Designing an antibody against an acyl carrier protein

The target is an acyl carrier protein from Gammaproteobacteria: MSNVVRDFIVSLLEKKQAIPAVLDINDYRFMESGHIDSLAVMKFILQIEDKFDIEISDEDMLSQQFQTVGGLSAIVNEKIGLK

The starting antibody Fv, numbered sequentially along each chain, is: VH: EVQLVESGGGLIQPGGSLRLSCAASGLTISKHKMSWVRQAPGKGLEWVSVIKSRGGTYYADSVKGRFTISRDNSKNTLYLQMNSLRAEDTAVYYCARSNIYIDSWGQGTLVTVSS VL: DIQMTQSPSSLSASVGDRVTITCQASQDVLKFLNWYQQKPGKAPKLLIYDATNLETGVPSRFSGSGSGTDFTFTISSLQPEDIATYYCQQSWGTPWTFGQGTRLEIK

Backbone model:
Amino acid sequence: MSNVVRDFIVSLLEKKQAIPAVLDINDYRFMESGHIDSLAVMKFILQIEDKFDIEISDEDMLSQQFQTVGGLSAIVNEKIGLK
Amino acid sequence: EVQLVESGGGLIQPGGSLRLSCAASGLTISKHKMSWVRQAPGKGLEWVSVIKSRGGTYYADSVKGRFTISRDNSKNTLYLQMNSLRAEDTAVYYCARSNIYIDSWGQGTLVTVSS
Amino acid sequence: DIQMTQSPSSLSASVGDRVTITCQASQDVLKFLNWYQQKPGKAPKLLIYDATNLETGVPSRFSGSGSGTDFTFTISSLQPEDIATYYCQQSWGTPWTFGQGTRLEIK
């Protein structure tokens, strides 16, 4: 099944810098790796919110799911499904 | 079941105004990105305008400044106010739920602009 | 604006034939590409979303493939009720844009 949410998130990350080779892209930790720092994270989130017409709350951003590409994708897909 | 029902189309002279309505059931309009898409007779589809759930709007260049998209959440109804109508605005106008792609279309309402 | 070009503009095929329609985007749209069917006198109907996903209730003879700029829509075995015009539409950029349409007729 196509997952345009994950593809979009990956495209934003790759615009900043290449993603290192990993066993599973869903496990990539975009803040811990330094790919997205605390200054850039709000722009990153705003781009996702705008693309999918959703809201990512402060509670979402503090969650363990937020830490990985796969987990963030799941948060976003859940928000889309609630619409 | 999602249903979108357009109304307000008709025959109008160039320079005139019409307001299209789209009554929705099976969805709450304010929670979705909603669009107007039009189709001139015998022609393809053109995305005309959109209102996002958070209120942002977009207009095709061909209608910018003349058309206004809006909604009335208490009536669960989407509107398209069309001013300064031109012959090239002649089309069937569809209301659409357009969050990520268009998953629901109304049946359309015909607007004919002719002298 | 992102231009969407469909090929062919029209075609005739026999019942049971495999039908292929292509759609090319003027820039990379990833998998943000959707296919709609419009029967004469009717509103469009979503068939395929996000390049490859079949909408609920759509027969399995319909499929989509591709990513980036080149996309394909396929009917594996054409049925009489498939007479329609088919449109691709990109949802990557604003404004959303449609291909010019492909009119499909049965011989």

All structures and binding effects here are model predictions, so experiments might show something different.

The first trial makes the replacement heavy-chain S53T, at a serine whose backbone and side chain hydrogen-bond to target D53. Does the variant gain or lose predicted affinity? It loses a great deal. Threonine keeps both bonds and packs against target D53, but heavy-chain K31 loses its backbone bond to target K83. Even an extra methyl group may crowd this spot.

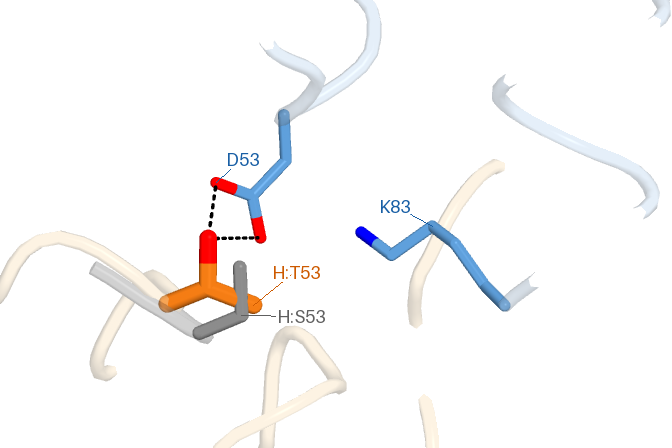
Heavy-chain S53T is shown near target D53 and K83, with the old side chain gray, the new one orange and target residues blue. Each close-up shows one of several predicted models, with close polar atoms joined by dashes; the text counts only contacts that most of the models share.

Light-chain F32 rests against target V4, F8, K51 and F52, while light-chain D50 touches target V4 and bonds to S2. Is the variant with F32N and D50E predicted to bind more strongly? No, far more weakly, and the model cannot place it reliably. Removing a ring from a greasy patch is a plausible cause, though either replacement could contribute.

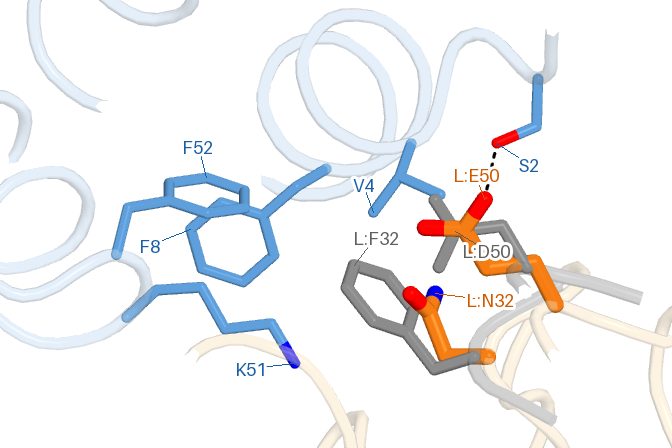
Light-chain F32N and D50E are shown with target S2, V4, F8, K51 and F52.

Heavy-chain H32 lies against target K83, and heavy-chain R54 bonds to the backbone of target I54. Are H32K and R54Q together favorable for predicted binding? They are unfavorable. The lysine bonds to target K83's backbone, but the glutamine only grazes target D53. Heavy-chain K31 and N99 also lose target K83, and heavy-chain I100 loses target I80, which probably outweighs the new bond.

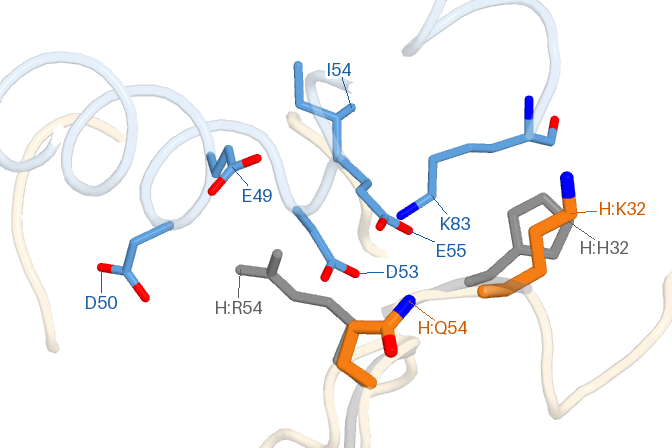
Heavy-chain H32K and R54Q are shown with target E49, D53, I54 and K83.

Heavy-chain K52 forms a salt bridge with target D50, beside heavy-chain S53 and its bonds to target D53. What is the verdict on K52Y with S53R? Predicted binding is much weaker, with no dependable pose. Losing the charge pair or enlarging the serine could each explain it.

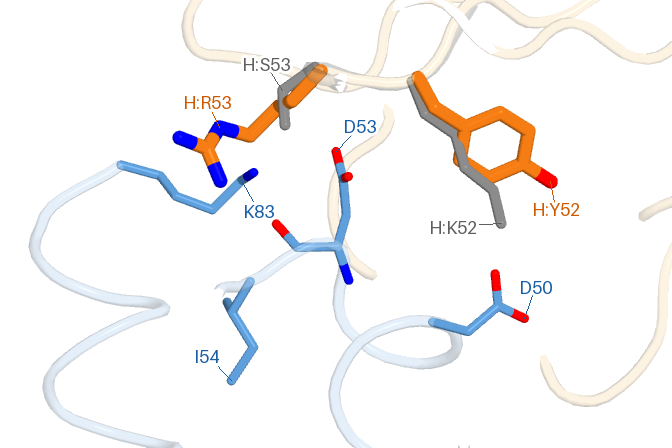
Heavy-chain K52Y and S53R, laid onto the earlier pose, are shown with target D50 and D53.

The next trial pairs heavy-chain R54N, at the contact with target I54, and light-chain F32R, in the patch around target F8 and F52. Does predicted affinity rise or fall? It falls steeply, and the complex is uncertain. Arginine seems ill suited to a nonpolar patch bordered by target K51, but the heavy-chain replacement may matter too.

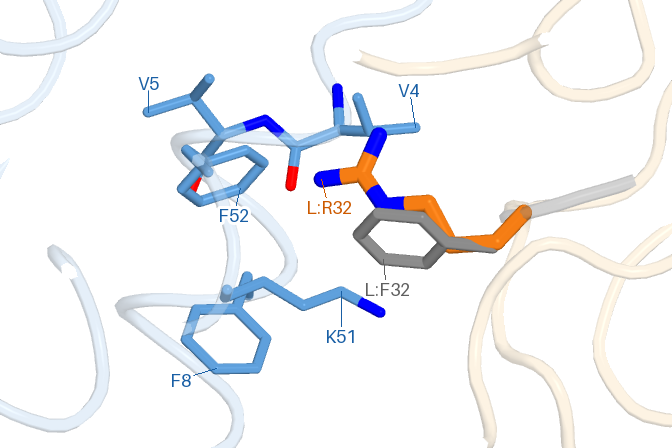
Light-chain F32R, laid onto the earlier pose, is shown with target V4, F8, K51 and F52.

Light-chain L30 touches target D7, and light-chain W92 packs against target F8 while its backbone bonds to target K51. Are L30H and W92E expected to strengthen binding? No, it appears weaker. The histidine meets target S11 and the glutamate pairs with target K15, but both tryptophan contacts vanish and others shift. An exposed salt bridge may be poor compensation for aromatic packing.

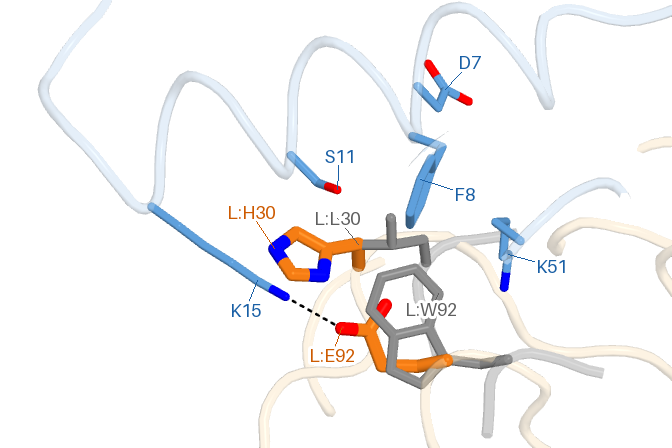
Light-chain L30H and W92E are shown with target D7, F8, S11, K15 and K51.

Heavy-chain S53 bonds to target D53, and light-chain S91 bonds through its backbone to target K51. Is replacing them with S53K and S91E favorable? It is predicted to be very unfavorable, and no trustworthy pose emerges. Both new charges look complementary to their neighbors, but there may be no room for the longer side chains.

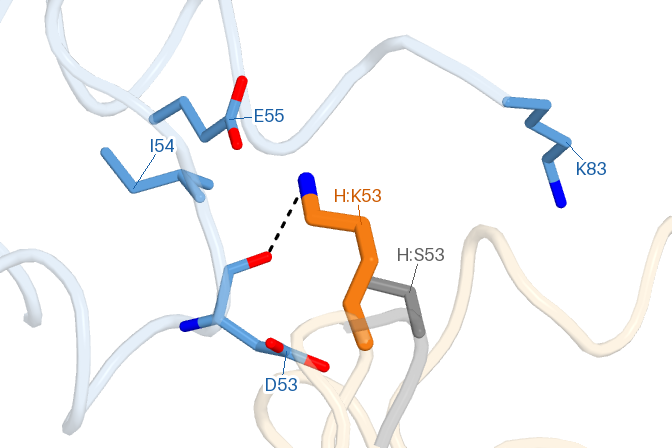
Heavy-chain S53K is shown with target D53, I54, E55 and K83.

Heavy-chain K31 makes a backbone bond to target K83, while light-chain T94 has no lasting target contact. How do K31R and T94E fare? Predicted binding is stronger, and both replacements enter the baseline, the best design so far. The arginine keeps the bond and the glutamate finds no steady partner, so these contacts neither explain the gain nor show which replacement supplies it.

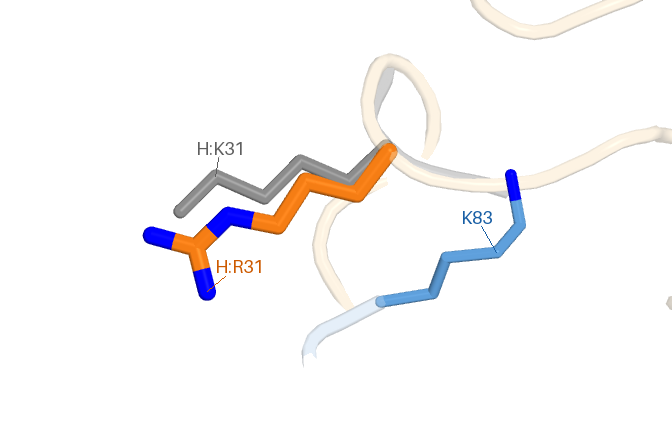
Heavy-chain K31R is shown with target K83.

Heavy-chain R31 now bonds to target K83, and heavy-chain K33 packs against target D53 and bonds to it through the backbone. Do R31N and K33L gain or lose predicted affinity? They lose heavily, leaving the binding mode unclear. Removing two positive charges near an acidic stretch of the target may be responsible.

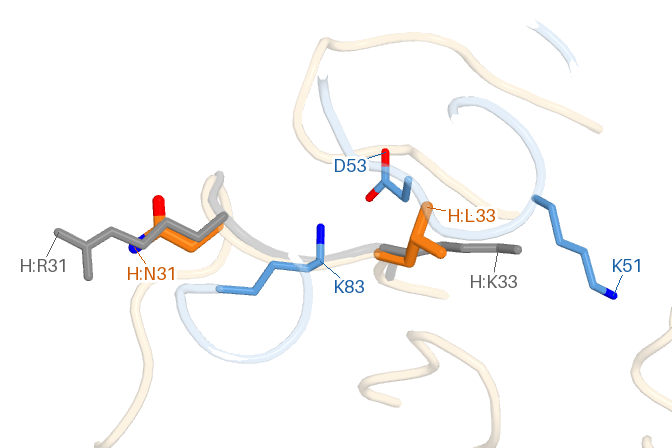
Heavy-chain R31N and K33L, laid onto the earlier pose, are shown with target K51, D53 and K83.

Heavy-chain K33R changes that same neighbor of target D53, alongside light-chain G93A, at a glycine that just brushes target K51. Is this variant predicted to bind more strongly? No, it appears comparable, so the baseline stands. The arginine loses the packing but preserves the backbone bond and the charge, which may suffice. The alanine remains peripheral.

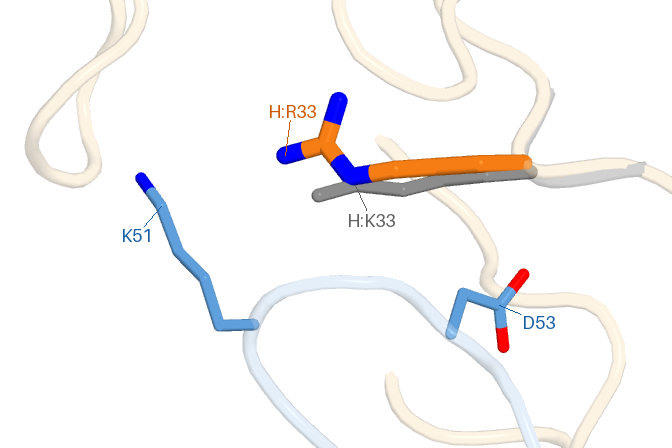
Heavy-chain K33R is shown with target K51 and D53.

In the baseline, heavy-chain S53 hydrogen-bonds to both target D53 and K83. Is S53D favorable or unfavorable? The prediction is strongly unfavorable, without a reliable pose. Repulsion from target D53 is plausible, although the earlier loss with neutral threonine suggests that fit matters as well.

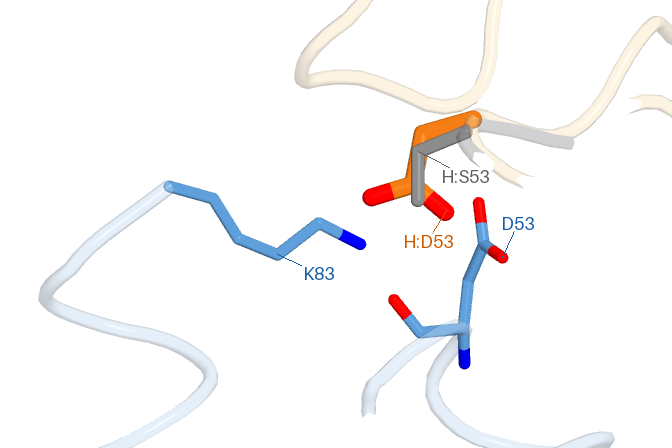
Heavy-chain S53D is shown with target D53 and K83.

Light-chain K31 makes only glancing contact with target V4. What is the verdict on light-chain K31R? Predicted binding is stronger, and this becomes the baseline. Arginine forms a salt bridge with target D7, packs against target N3 and bonds to its backbone. Its longer reach and broad, hydrogen-bonding tip probably engage partners that lysine misses.

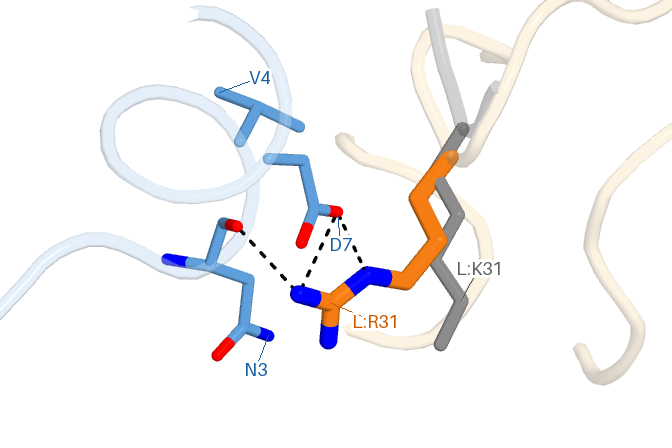
Light-chain K31R is shown with target N3, V4 and D7.

Heavy-chain I100 packs against target F52 and I80, and light-chain R31 holds target N3 and D7. With I100Y and R31Y, does predicted affinity rise or fall? It drops sharply, and the model settles on no convincing arrangement. One tyrosine gives up the salt bridge, and the other may be too bulky for isoleucine's place.

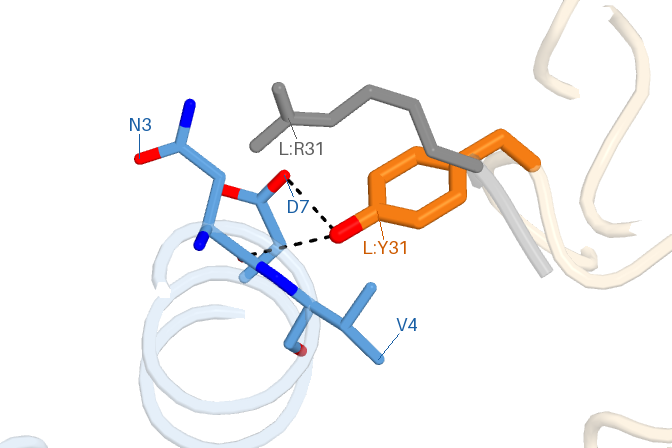
Light-chain R31Y is shown with target N3, V4 and D7.

Light-chain N53 has no steady target contact in this baseline, while light-chain S91 bonds to target K51. Are N53Y and S91K predicted to tighten binding? No, it appears weaker. The tyrosine packs and bonds with target M1 and S2, but the lysine scarcely reaches target K51, and heavy-chain I100 loses target F52. New contacts at the edge may not repay disruption at the center.

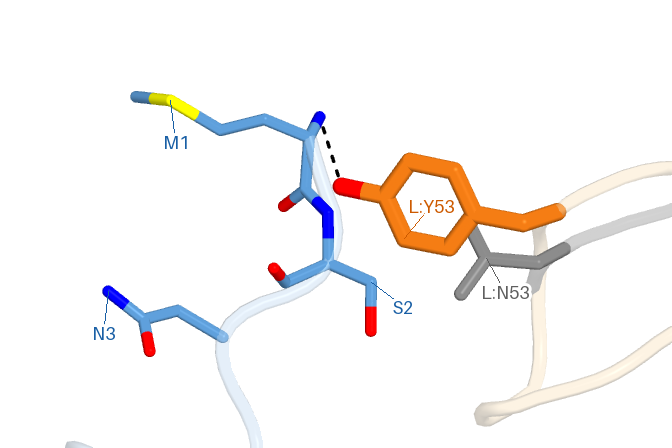
Light-chain N53Y is shown with target M1, S2 and N3.

Light-chain N53S alone shortens that same unengaged asparagine. Is it favorable or unfavorable? Neither: it looks neutral in the prediction and is not kept. Serine only skims target S2, so this position seems to contribute little.

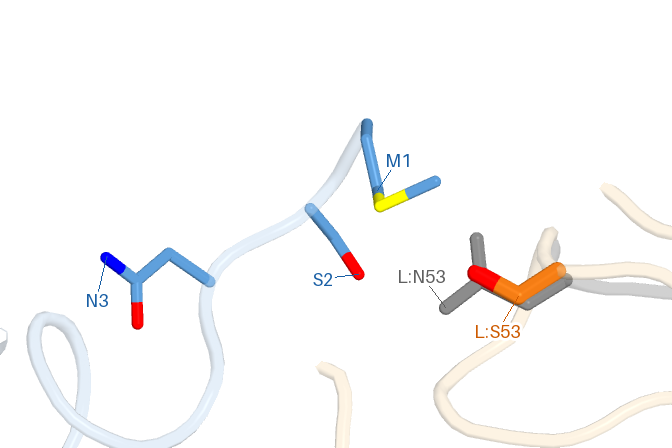
Light-chain N53S is shown with target M1, S2 and N3.

Light-chain S91L alters only the serine whose backbone bonds to target K51. What is the verdict? Predicted binding is far weaker. The bond survives, though heavy-chain R31 stops packing against target K83. The local contacts do not explain so large a loss; leucine may disturb how the antibody's loops sit together.

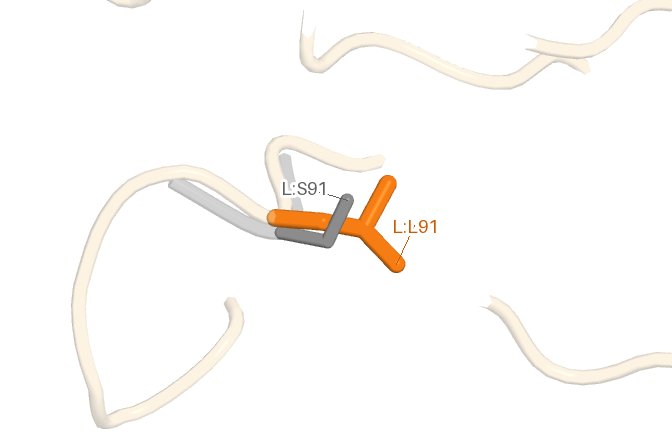
Light-chain S91L is shown, with no target residue close enough to draw.

Light-chain N53S, at the unengaged position, is now combined with light-chain W92Y, at the ring that meets target F8. Does the pair gain or lose predicted affinity? It gains, and both replacements join the baseline. Tyrosine keeps the packing and the backbone bond to target K51 while adding a hydrogen bond to target K15, and light-chain L30 now reaches target S11. Since N53S alone looks neutral, the tyrosine probably supplies the gain.

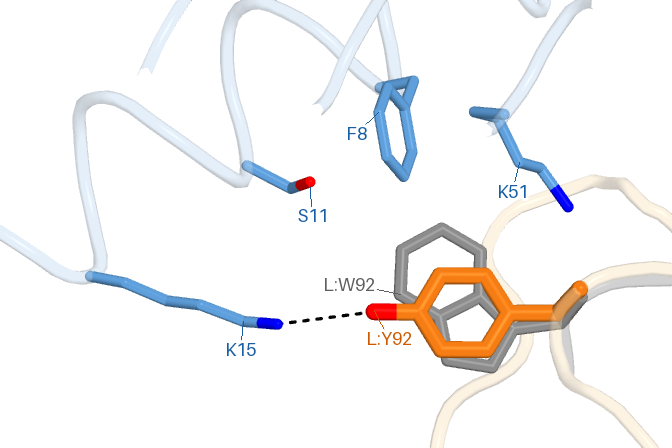
Light-chain W92Y is shown with target F8, S11, K15 and K51.

Light-chain L30 lies against target D7 and S11, and light-chain D50 against target V4. Are L30H and D50W predicted to bind more strongly? No, much more weakly, with no credible pose. Tryptophan may crowd the start of the target chain, but L30H also appears in an earlier weaker variant, so the cause is unresolved.

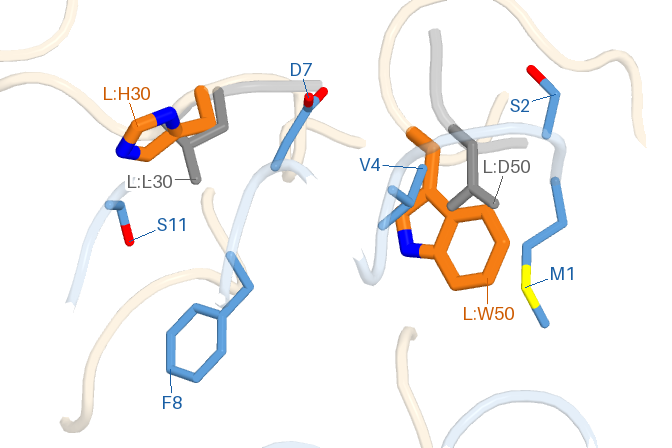
Light-chain L30H and D50W are shown with target S2, V4, D7 and S11.

The best design overall carries heavy-chain K31R and light-chain K31R, N53S, W92Y and T94E. It has a confidently modelled interface and is predicted to bind far more strongly than the start.

Its sequence is: VH: EVQLVESGGGLIQPGGSLRLSCAASGLTISRHKMSWVRQAPGKGLEWVSVIKSRGGTYYADSVKGRFTISRDNSKNTLYLQMNSLRAEDTAVYYCARSNIYIDSWGQGTLVTVSS VL: DIQMTQSPSSLSASVGDRVTITCQASQDVLRFLNWYQQKPGKAPKLLIYDATSLETGVPSRFSGSGSGTDFTFTISSLQPEDIATYYCQQSYGEPWTFGQGTRLEIK

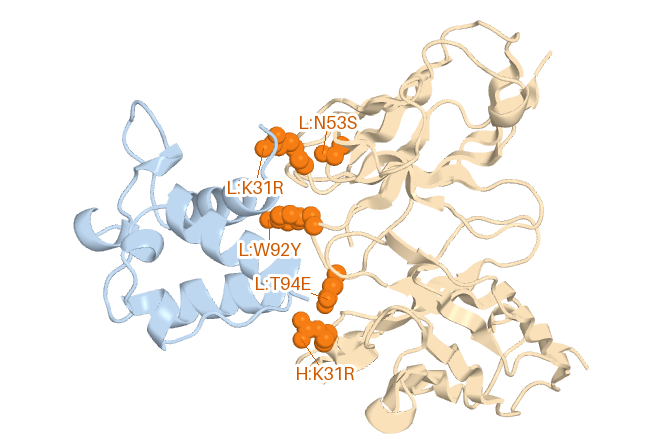
The final complex shows the target in pale blue, the antibody in pale orange and side chains differing from the start as orange spheres.

The predictions favor nonpolar cover for the target's V4, F8, F52 and I80, supplied by light-chain F32 and Y92 and heavy-chain I100. At light-chain 92, a ring that also hydrogen-bonds to target K15 appears best. Around this core, they favor positive side chains facing acids: light-chain R31 at target D7, heavy-chain K52 at target D50, heavy-chain R54 at target E49, and lysine or arginine at heavy-chain 33 near target D53. Heavy-chain R31, H32 and N99 hold the target's terminal K83.

The clearest preferences, each tested by single replacements, are arginine over lysine at light-chain 31 and small serines at heavy-chain 53 and light-chain 91. The predictions argue against enlarging those serines and, less certainly because the replacements come in pairs, against making the aromatic positions polar, removing the positive charges or adding bulk at heavy-chain 100 and light-chain 50.